The target is a nucleoplasmin-like domain-containing protein from the plant family Nyssaceae, possibly just one domain of it. Its site combines short strands with neighboring loops and offers nonpolar side chains, charged groups and exposed backbone. The binder is a 116-residue nanobody. All structures here are computed, and effects on binding are judged from those predictions rather than measured.

Target sequence: MVFWGMEVQPGELSVCPMIRRGAKIYITQATLGDGPTEEKCILLCAGGRLRTPPIFLCSLPAGRKDSCPLNLEIDDEVIFSVAGERSIHISGFVRE

Starting nanobody: EVQLVESGGGLVQAGGSLRLFCAASGFTVEDAIIAWLRQAPGKRREWVALIFRSGVPHYADSVKDRFTISRDNAKNTVSLQMNSLKPEDTAIYFCARKGDYGSSLWGQGTQVTVSS

Here is the predicted structure of the unmutated complex.
Amino acid sequence: MVFWGMEVQPGELSVCPMIRRGAKIYITQATLGDGPTEEKCILLCAGGRLRTPPIFLCSLPAGRKDSCPLNLEIDDEVIFSVAGERSIHISGFVRE
Amino acid sequence: EVQLVESGGGLVQAGGSLRLFCAASGFTVEDAIIAWLRQAPGKRREWVALIFRSGVPHYADSVKDRFTISRDNAKNTVSLQMNSLKPEDTAIYFCARKGDYGSSLWGQGTQVTVSS
């Protein structure tokens, strides 16, 4: 298994990449990125094939909870977004 | 070569409607995630609507129930129907093919101006 991660920027749609056929991304943590604000940031996820509506994955009130554990296997066409002013880093691993 | 060209922008009064078009060449719109984004003066570019390869649409909260994204596979275009327009919808609207890790192929943009 190989380390994997991506940064989700506010105001953007971040497509979870397809590494290749037979490989899957497992997401184990979301971490609040750097920034000058103390506002809460929320990580959202939506899926196309399974028609998953935008779902709050975790809420990160800056300075109180800067990271949260996740246990996600990505098996859909998925996009991430952030509600808030700071980026959120998502990380985990790829298993073939 | 892959290209996106936006059209349909213009000046419209508040409460009015406008339809934007995004024409793709060099790839099939059905095989991509296509999004509309906008950038108002002095603000960061923000997403507005997207359509997954499956045809499932999603919208930003600020435009939900007013805007409709649709795909015409025969014409290889994506459109954005904008109803009940407000002055805060004034922006340059961009069509984008979304790639991995937030990467994007962008069009040149089309100006939408909503007067009060």

Numbering is sequential along each chain and follows no antibody scheme. Swaps are always in the binder, and each design is built on and compared with the working design, the best so far.

The first design is V56I/H58Y/D100F. In CDR2, V56 rests on target G48 and R51, and H58 on target A46 and P53; in CDR3, D100 touches target P17. Carrying these swaps, the binder is predicted to attach less firmly. Y58 gains hydrogen bonds to the backbone of target G47 and T52, but the pose shifts, and framework R44 loses its salt bridge to target E85. The larger side chains may move the binder at a cost, though none can be singled out. The starting design stays.

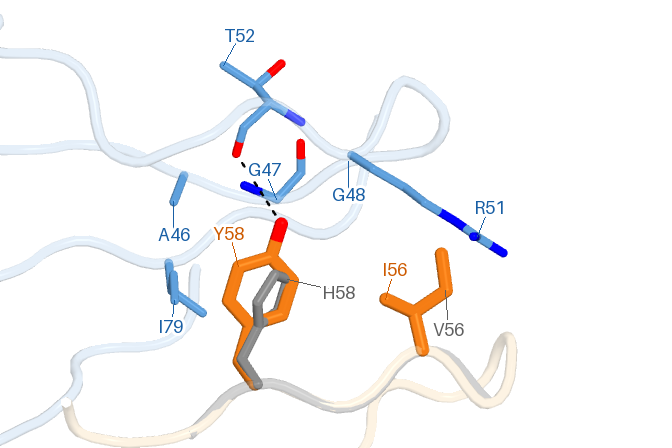
H58Y and V56I near target A46, G47, G48, R51 and T52, with old side chains gray, new ones orange and target residues blue. Only one of the repeated predictions is pictured each time, with dashes for its possible hydrogen bonds; some don't hold up in repeat predictions, and the text doesn't count them.

Next comes I33R/L50P/G102L. I33 in CDR1 lies against target V15 and E77, L50 in CDR2 meets target L13, and G102 in CDR3 grazes target L13 to V15. What happens to predicted binding is that it falls sharply. No reliable complex emerges. A charge beside nonpolar surface or a proline in a strand could each be disruptive, and the set is dropped.

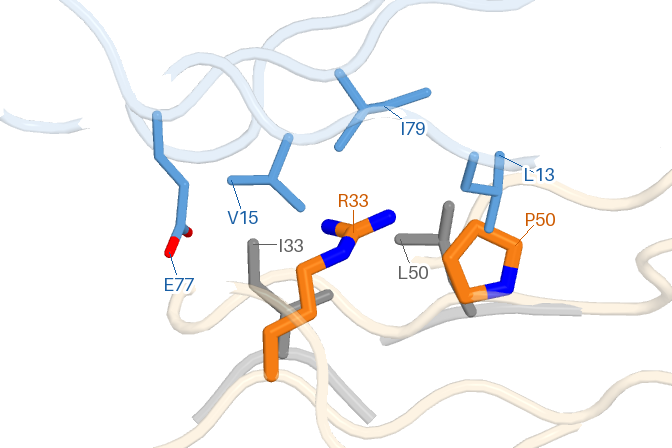
I33R and L50P with target L13, V15, E77 and I79.

V56E puts an acid in place of the valine touching target G48 and R51. The short version: likely worse binding. The glutamate forms a salt bridge with target R51, yet both it and binder F52 lose touch with target G48, and binder R53 loses a hydrogen bond to target E77. An exposed ion pair, competing with water, probably cannot repay those losses. Valine stays.

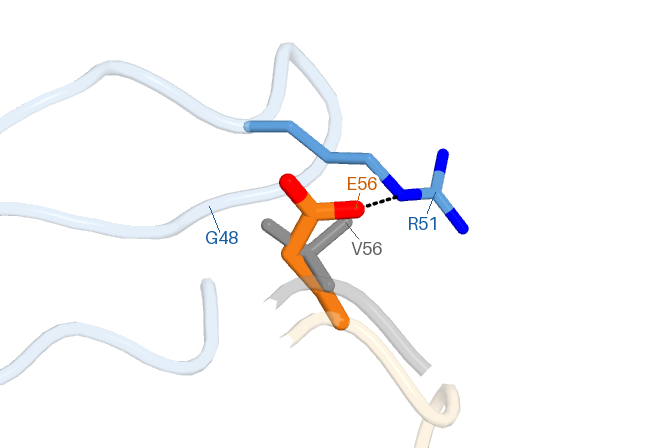
V56E beside target G48 and R51.

K98I/G99P/Y101T alters CDR3. K98 hydrogen-bonds to the backbone of target L13, and G99 brushes target V15. Y101 lies against target W4, M6 and P17, hydrogen-bonds to W4 and pairs backbone to backbone with V15. Per the model, binding moves downward. I98 reaches target V15, but T101 makes no lasting contact. The missing ring is a plausible cause, though not an isolated one, and the swaps are discarded.

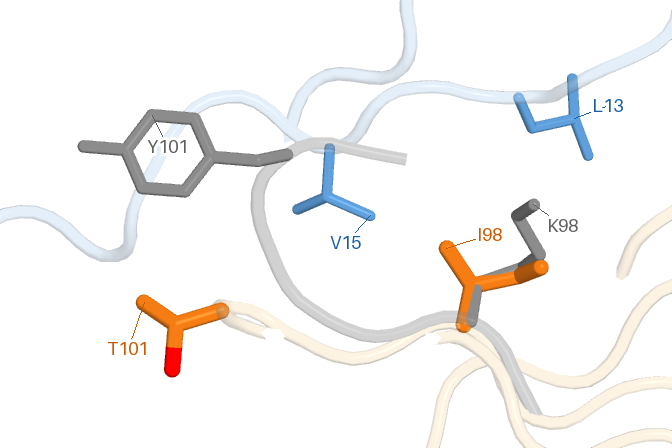
Y101T and K98I, with target L13 and V15.

S54I replaces a CDR2 serine that hydrogen-bonds to the backbone of target G48. The swap leaves the nanobody a stronger binder in the prediction. Isoleucine gives up that bond and settles against target G48 and R49. Glycine leaves its backbone open to a neighbor, and covering it with a larger side chain seems worth more than one exposed hydrogen bond. This becomes the working design.

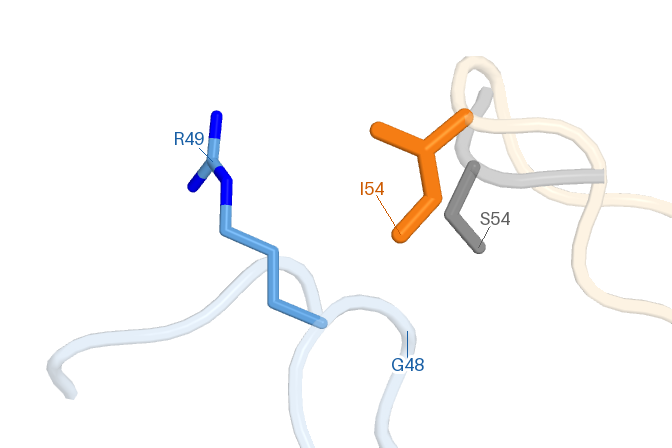
S54I beside target G48 and R49.

I34V/F52M/K98Y follows. I34 in CDR1 has no regular target contact, F52 spreads over target A46 to G48 and E77 to I79, and K98 now pairs with target E12 as well as touching L13. With these swaps, the binder is expected to hold less firmly. Y98 meets target E12, L13 and V15, but M52 keeps only target I79, and binder I54 loses its packing. A flexible methionine may substitute poorly for a broad ring, although the swaps are not separated here. None is kept.

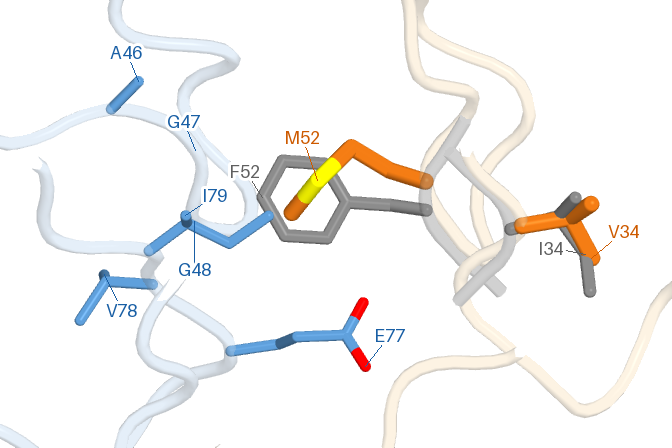
F52M and I34V, with target A46 to G48 and E77 to I79.

D100S shortens the aspartate that rests on target P17. Modelled binding goes down steeply. Serine still touches the proline, but neighboring Y101 loses its packing on target W4 and its backbone bond to target V15. In this version of CDR3, the aspartate may help position the tyrosine, so it stays.

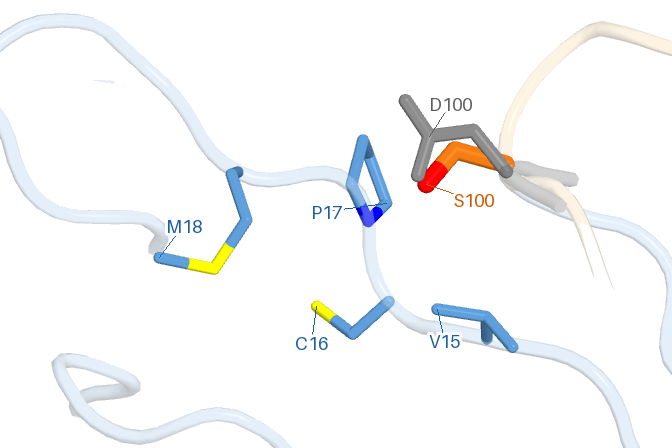
D100S beside target V15, C16, P17 and M18.

Y101L exchanges the tyrosine on target W4, M6 and P17 for an aliphatic side chain. In short, binding is likely much worse. Leucine finds no stable contact with the target. Hydrophobicity alone evidently does not suffice where a flat ring meets tryptophan and proline, and the swap is rejected.

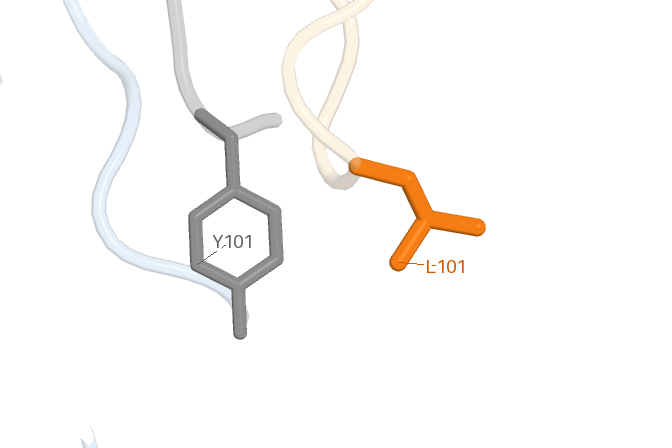
Y101L, with no target residue near enough to be drawn.

Y101F removes only the hydroxyl from the same tyrosine, which hydrogen-bonds to target W4. The model moves binding downward. Phenylalanine keeps target P17 but loses W4, M6 and the backbone pairing with V15. The loss is milder than with leucine, suggesting that the ring contributes something and the hydroxyl helps seat it. Tyrosine is retained.

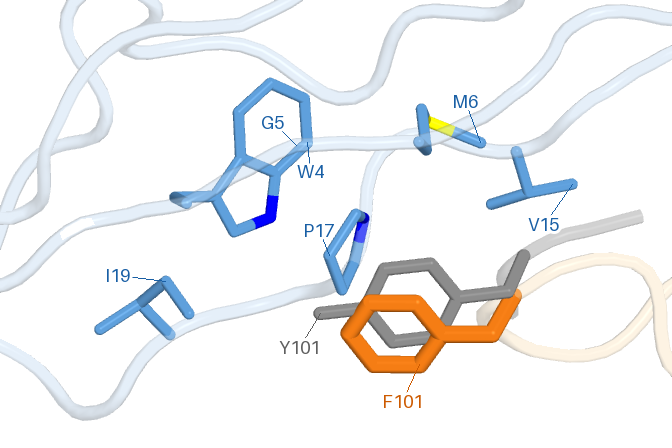
Y101F with target W4, M6, V15 and P17.

G102T adds a side chain where glycine skims target L13, S14 and V15. It leaves the nanobody about as good a binder by prediction. Threonine only brushes target L13 and S14, so the position appears to have room but little to grip. The working design is unchanged.

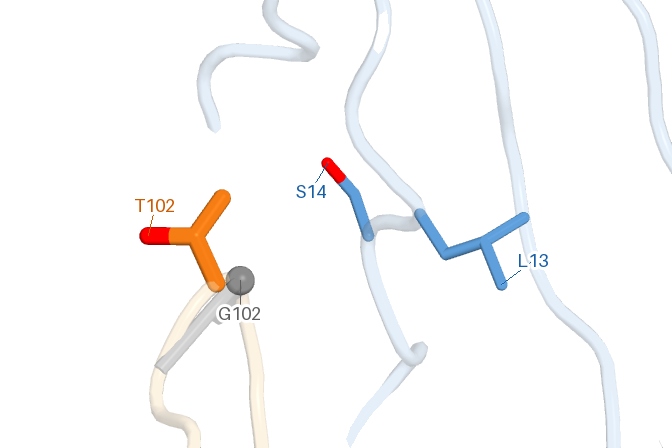
G102T beside target L13 and S14.

G99N changes the other CDR3 glycine, which lightly touches target V15. Carrying it, the binder is predicted to attach less firmly. Asparagine adds no real contact, while Y101 loses its packing on target W4 and M6 and its backbone bond to V15. Glycine may permit a loop shape that delivers the tyrosine, and it stays.

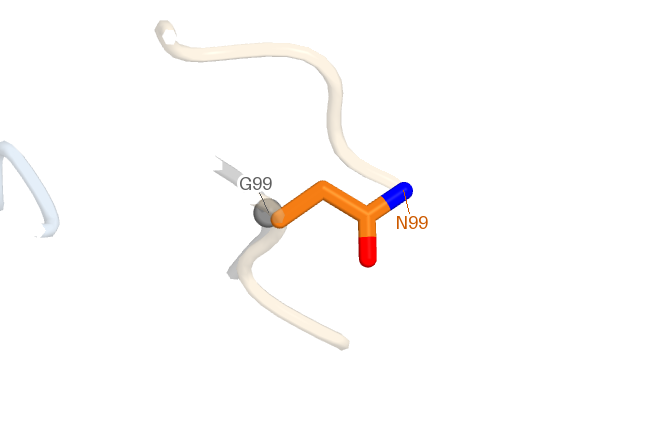
G99N, with no target residue within drawing range.

I33M/I54S/D100P touches all three CDRs. I33 contacts target V15, E77 and I79, I54 covers target G48 and R49, and D100 sits on target P17. Computed binding drops a long way. M33 and P100 keep the same partners, and S54 returns to its hydrogen bond, but binder H58 loses bonds to the backbone of target G47 and T52, and Y101 loses target M6. Undoing S54I probably explains part of the fall. The set is abandoned.

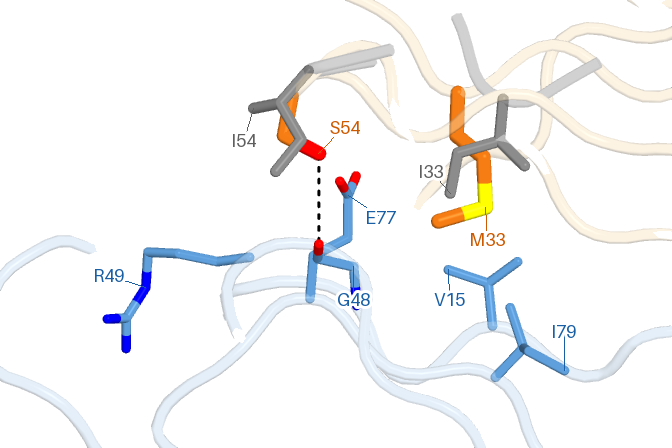
I33M and I54S with target V15, G48, R49, E77 and I79.

I54W/G99K/Y101N replaces the isoleucine on target G48 and R49, the glycine by target V15 and the tyrosine on target W4, M6 and P17. The short version: likely far worse binding. The model cannot place this binder with confidence. Both CDR3 positions have already proved sensitive, so little can be learned about tryptophan at 54. Nothing is carried forward.

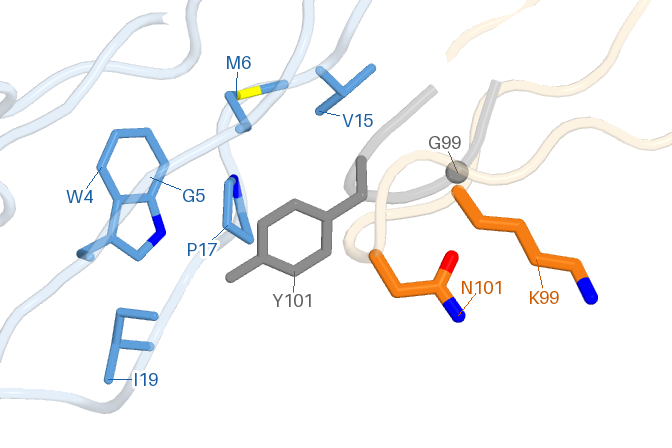
Y101N and G99K with target W4, M6, V15 and P17.

F52T puts a small polar residue in place of the ring spanning target A46 to G48 and E77 to I79. Per the model, binding moves far downward. Again there is no dependable pose, this time from a single swap. Threonine is probably too small to bridge the two target segments, which also fits the shrunken footprint of M52. Phenylalanine stays.

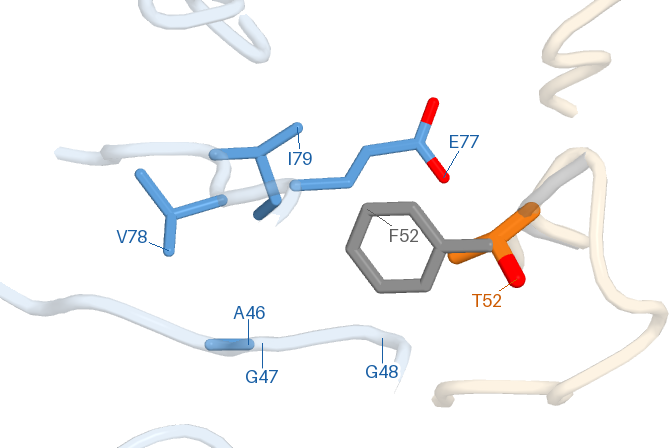
F52T with target A46 to G48 and E77 to I79.

K98Y is now tried alone, replacing the lysine that forms a salt bridge with target E12 and a hydrogen bond to the L13 backbone. It makes for a stronger predicted binder. Tyrosine hydrogen-bonds to target E12 and lies on L13 and V15, while binder D100 gains a bond to the backbone of target M18. Covering this nonpolar pair seems to matter more than the charge, and the earlier loss with I34V/F52M/K98Y probably came from the other swaps. This is the new working design.

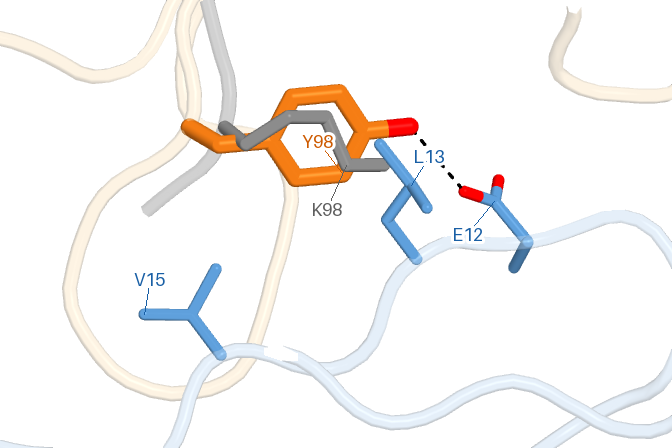
K98Y beside target E12, L13 and V15.

In P57T/Y98V/D100S, P57 of CDR2 has no consistent target contact, Y98 engages target E12, L13 and V15, and D100 touches target P17 and the M18 backbone. With these swaps, the binder is expected to attach more firmly. T57 remains out of contact, V98 fits against target L13, S14 and V15, and S100 hydrogen-bonds to the V15 backbone, although Y101 loses its own bond there. Framework R45 gains a bond to the backbone of target G11. Since D100S alone was very costly earlier, its effect seems to depend on its surroundings, perhaps the smaller residue at 98. No one swap can be credited, and all three enter the working design.

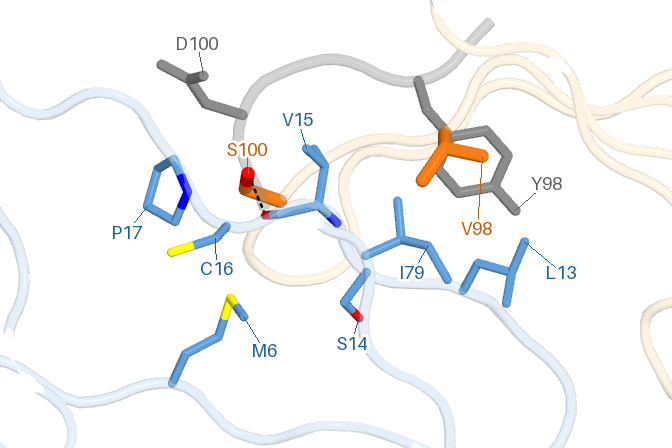
Y98V and D100S with target L13, S14, V15 and P17.

I54Q puts a polar side chain in place of the isoleucine on target G48 and R49. Predicted binding essentially stays put. Glutamine loses R49 but still covers G48, suggesting that reaching over the glycine counts for more than being strictly hydrophobic. With no clear gain, isoleucine stays.

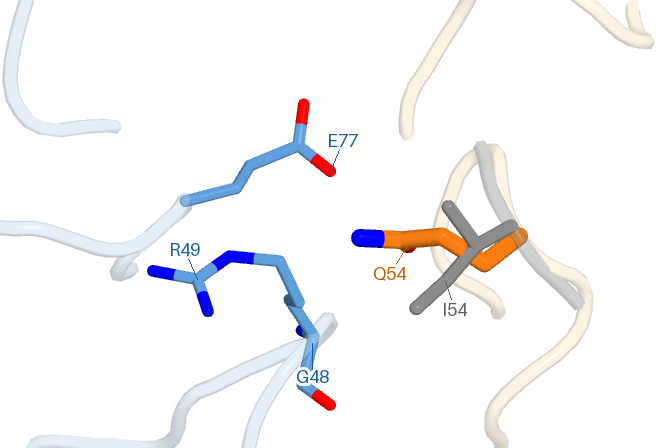
I54Q near target G48, R49 and E77.

G102R places a long, charged side chain at a glycine that now has no persistent target contact. The short version: likely no change. Arginine reaches target Q9, but this peripheral touch apparently adds little, in keeping with the neutral threonine. Glycine remains.

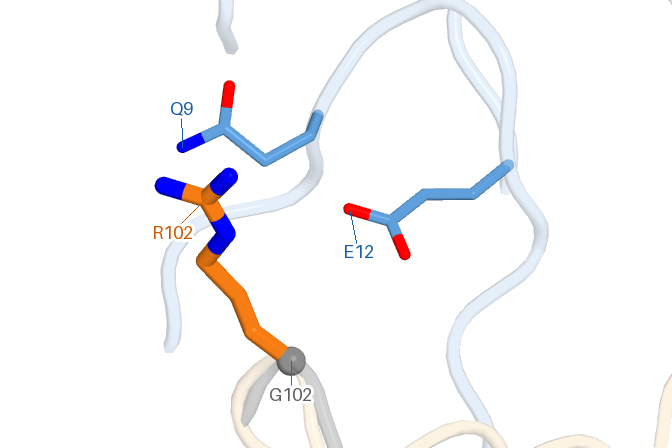
G102R near target Q9 and E12.

G99V changes a glycine that now pairs backbone to backbone with target V15. In the model, binding moves downward. Valine keeps that bond, and binder S104 gains one to target E12, while R45 loses its packing on target G11. These contacts do not readily explain the loss; as with asparagine, a side chain may strain the loop. The swap is not kept.

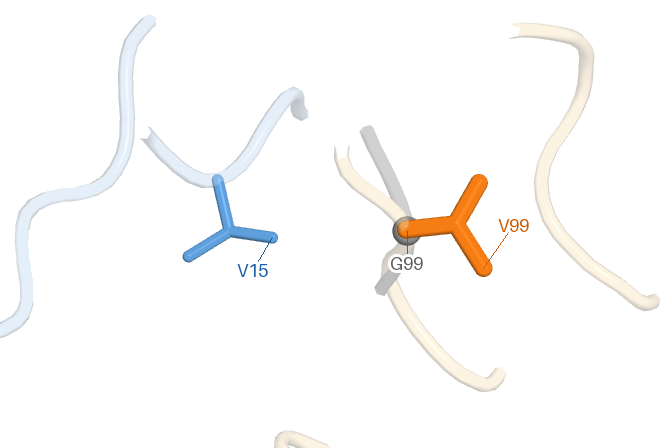
G99V beside target V15.

The best design overall differs from the start by S54I/P57T/K98V/D100S and is predicted to bind far better, with a confidently modelled interface.

Final nanobody: EVQLVESGGGLVQAGGSLRLFCAASGFTVEDAIIAWLRQAPGKRREWVALIFRIGVTHYADSVKDRFTISRDNAKNTVSLQMNSLKPEDTAIYFCARVGSYGSSLWGQGTQVTVSS

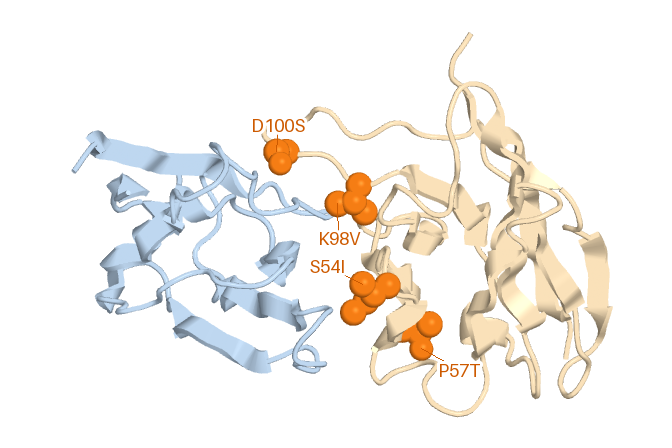
The final complex, with the target pale blue, the binder pale orange and side chains that differ from the start as orange spheres.

The predictions favor two aromatic anchors on the binder: phenylalanine at 52, bridging target G47 and G48 to E77 and I79, and tyrosine at 101, lying on target M6 and P17 and hydrogen-bonding to W4. They favor isoleucine or glutamine over serine at 54, to cover target G48, and valine over glutamate at 56. At 98, an uncharged side chain that packs on target L13 and V15 does well, either tyrosine or, together with T57 and S100, valine. Glycine is preferred at 99, while 102 tolerates threonine or arginine without benefit.

Around these, the model retains nonpolar packing from binder I33, W47 and L50, bonds from H58 to the target backbone, and salt bridges from R44 and R53 to target E85 and E77, though no single swap tests them. The predictions argue against shrinking either anchor, removing the hydroxyl at 101, adding a side chain at 99, or trading close packing for an exposed salt bridge. They also caution that a swap such as D100S cannot be judged apart from the rest of the binder.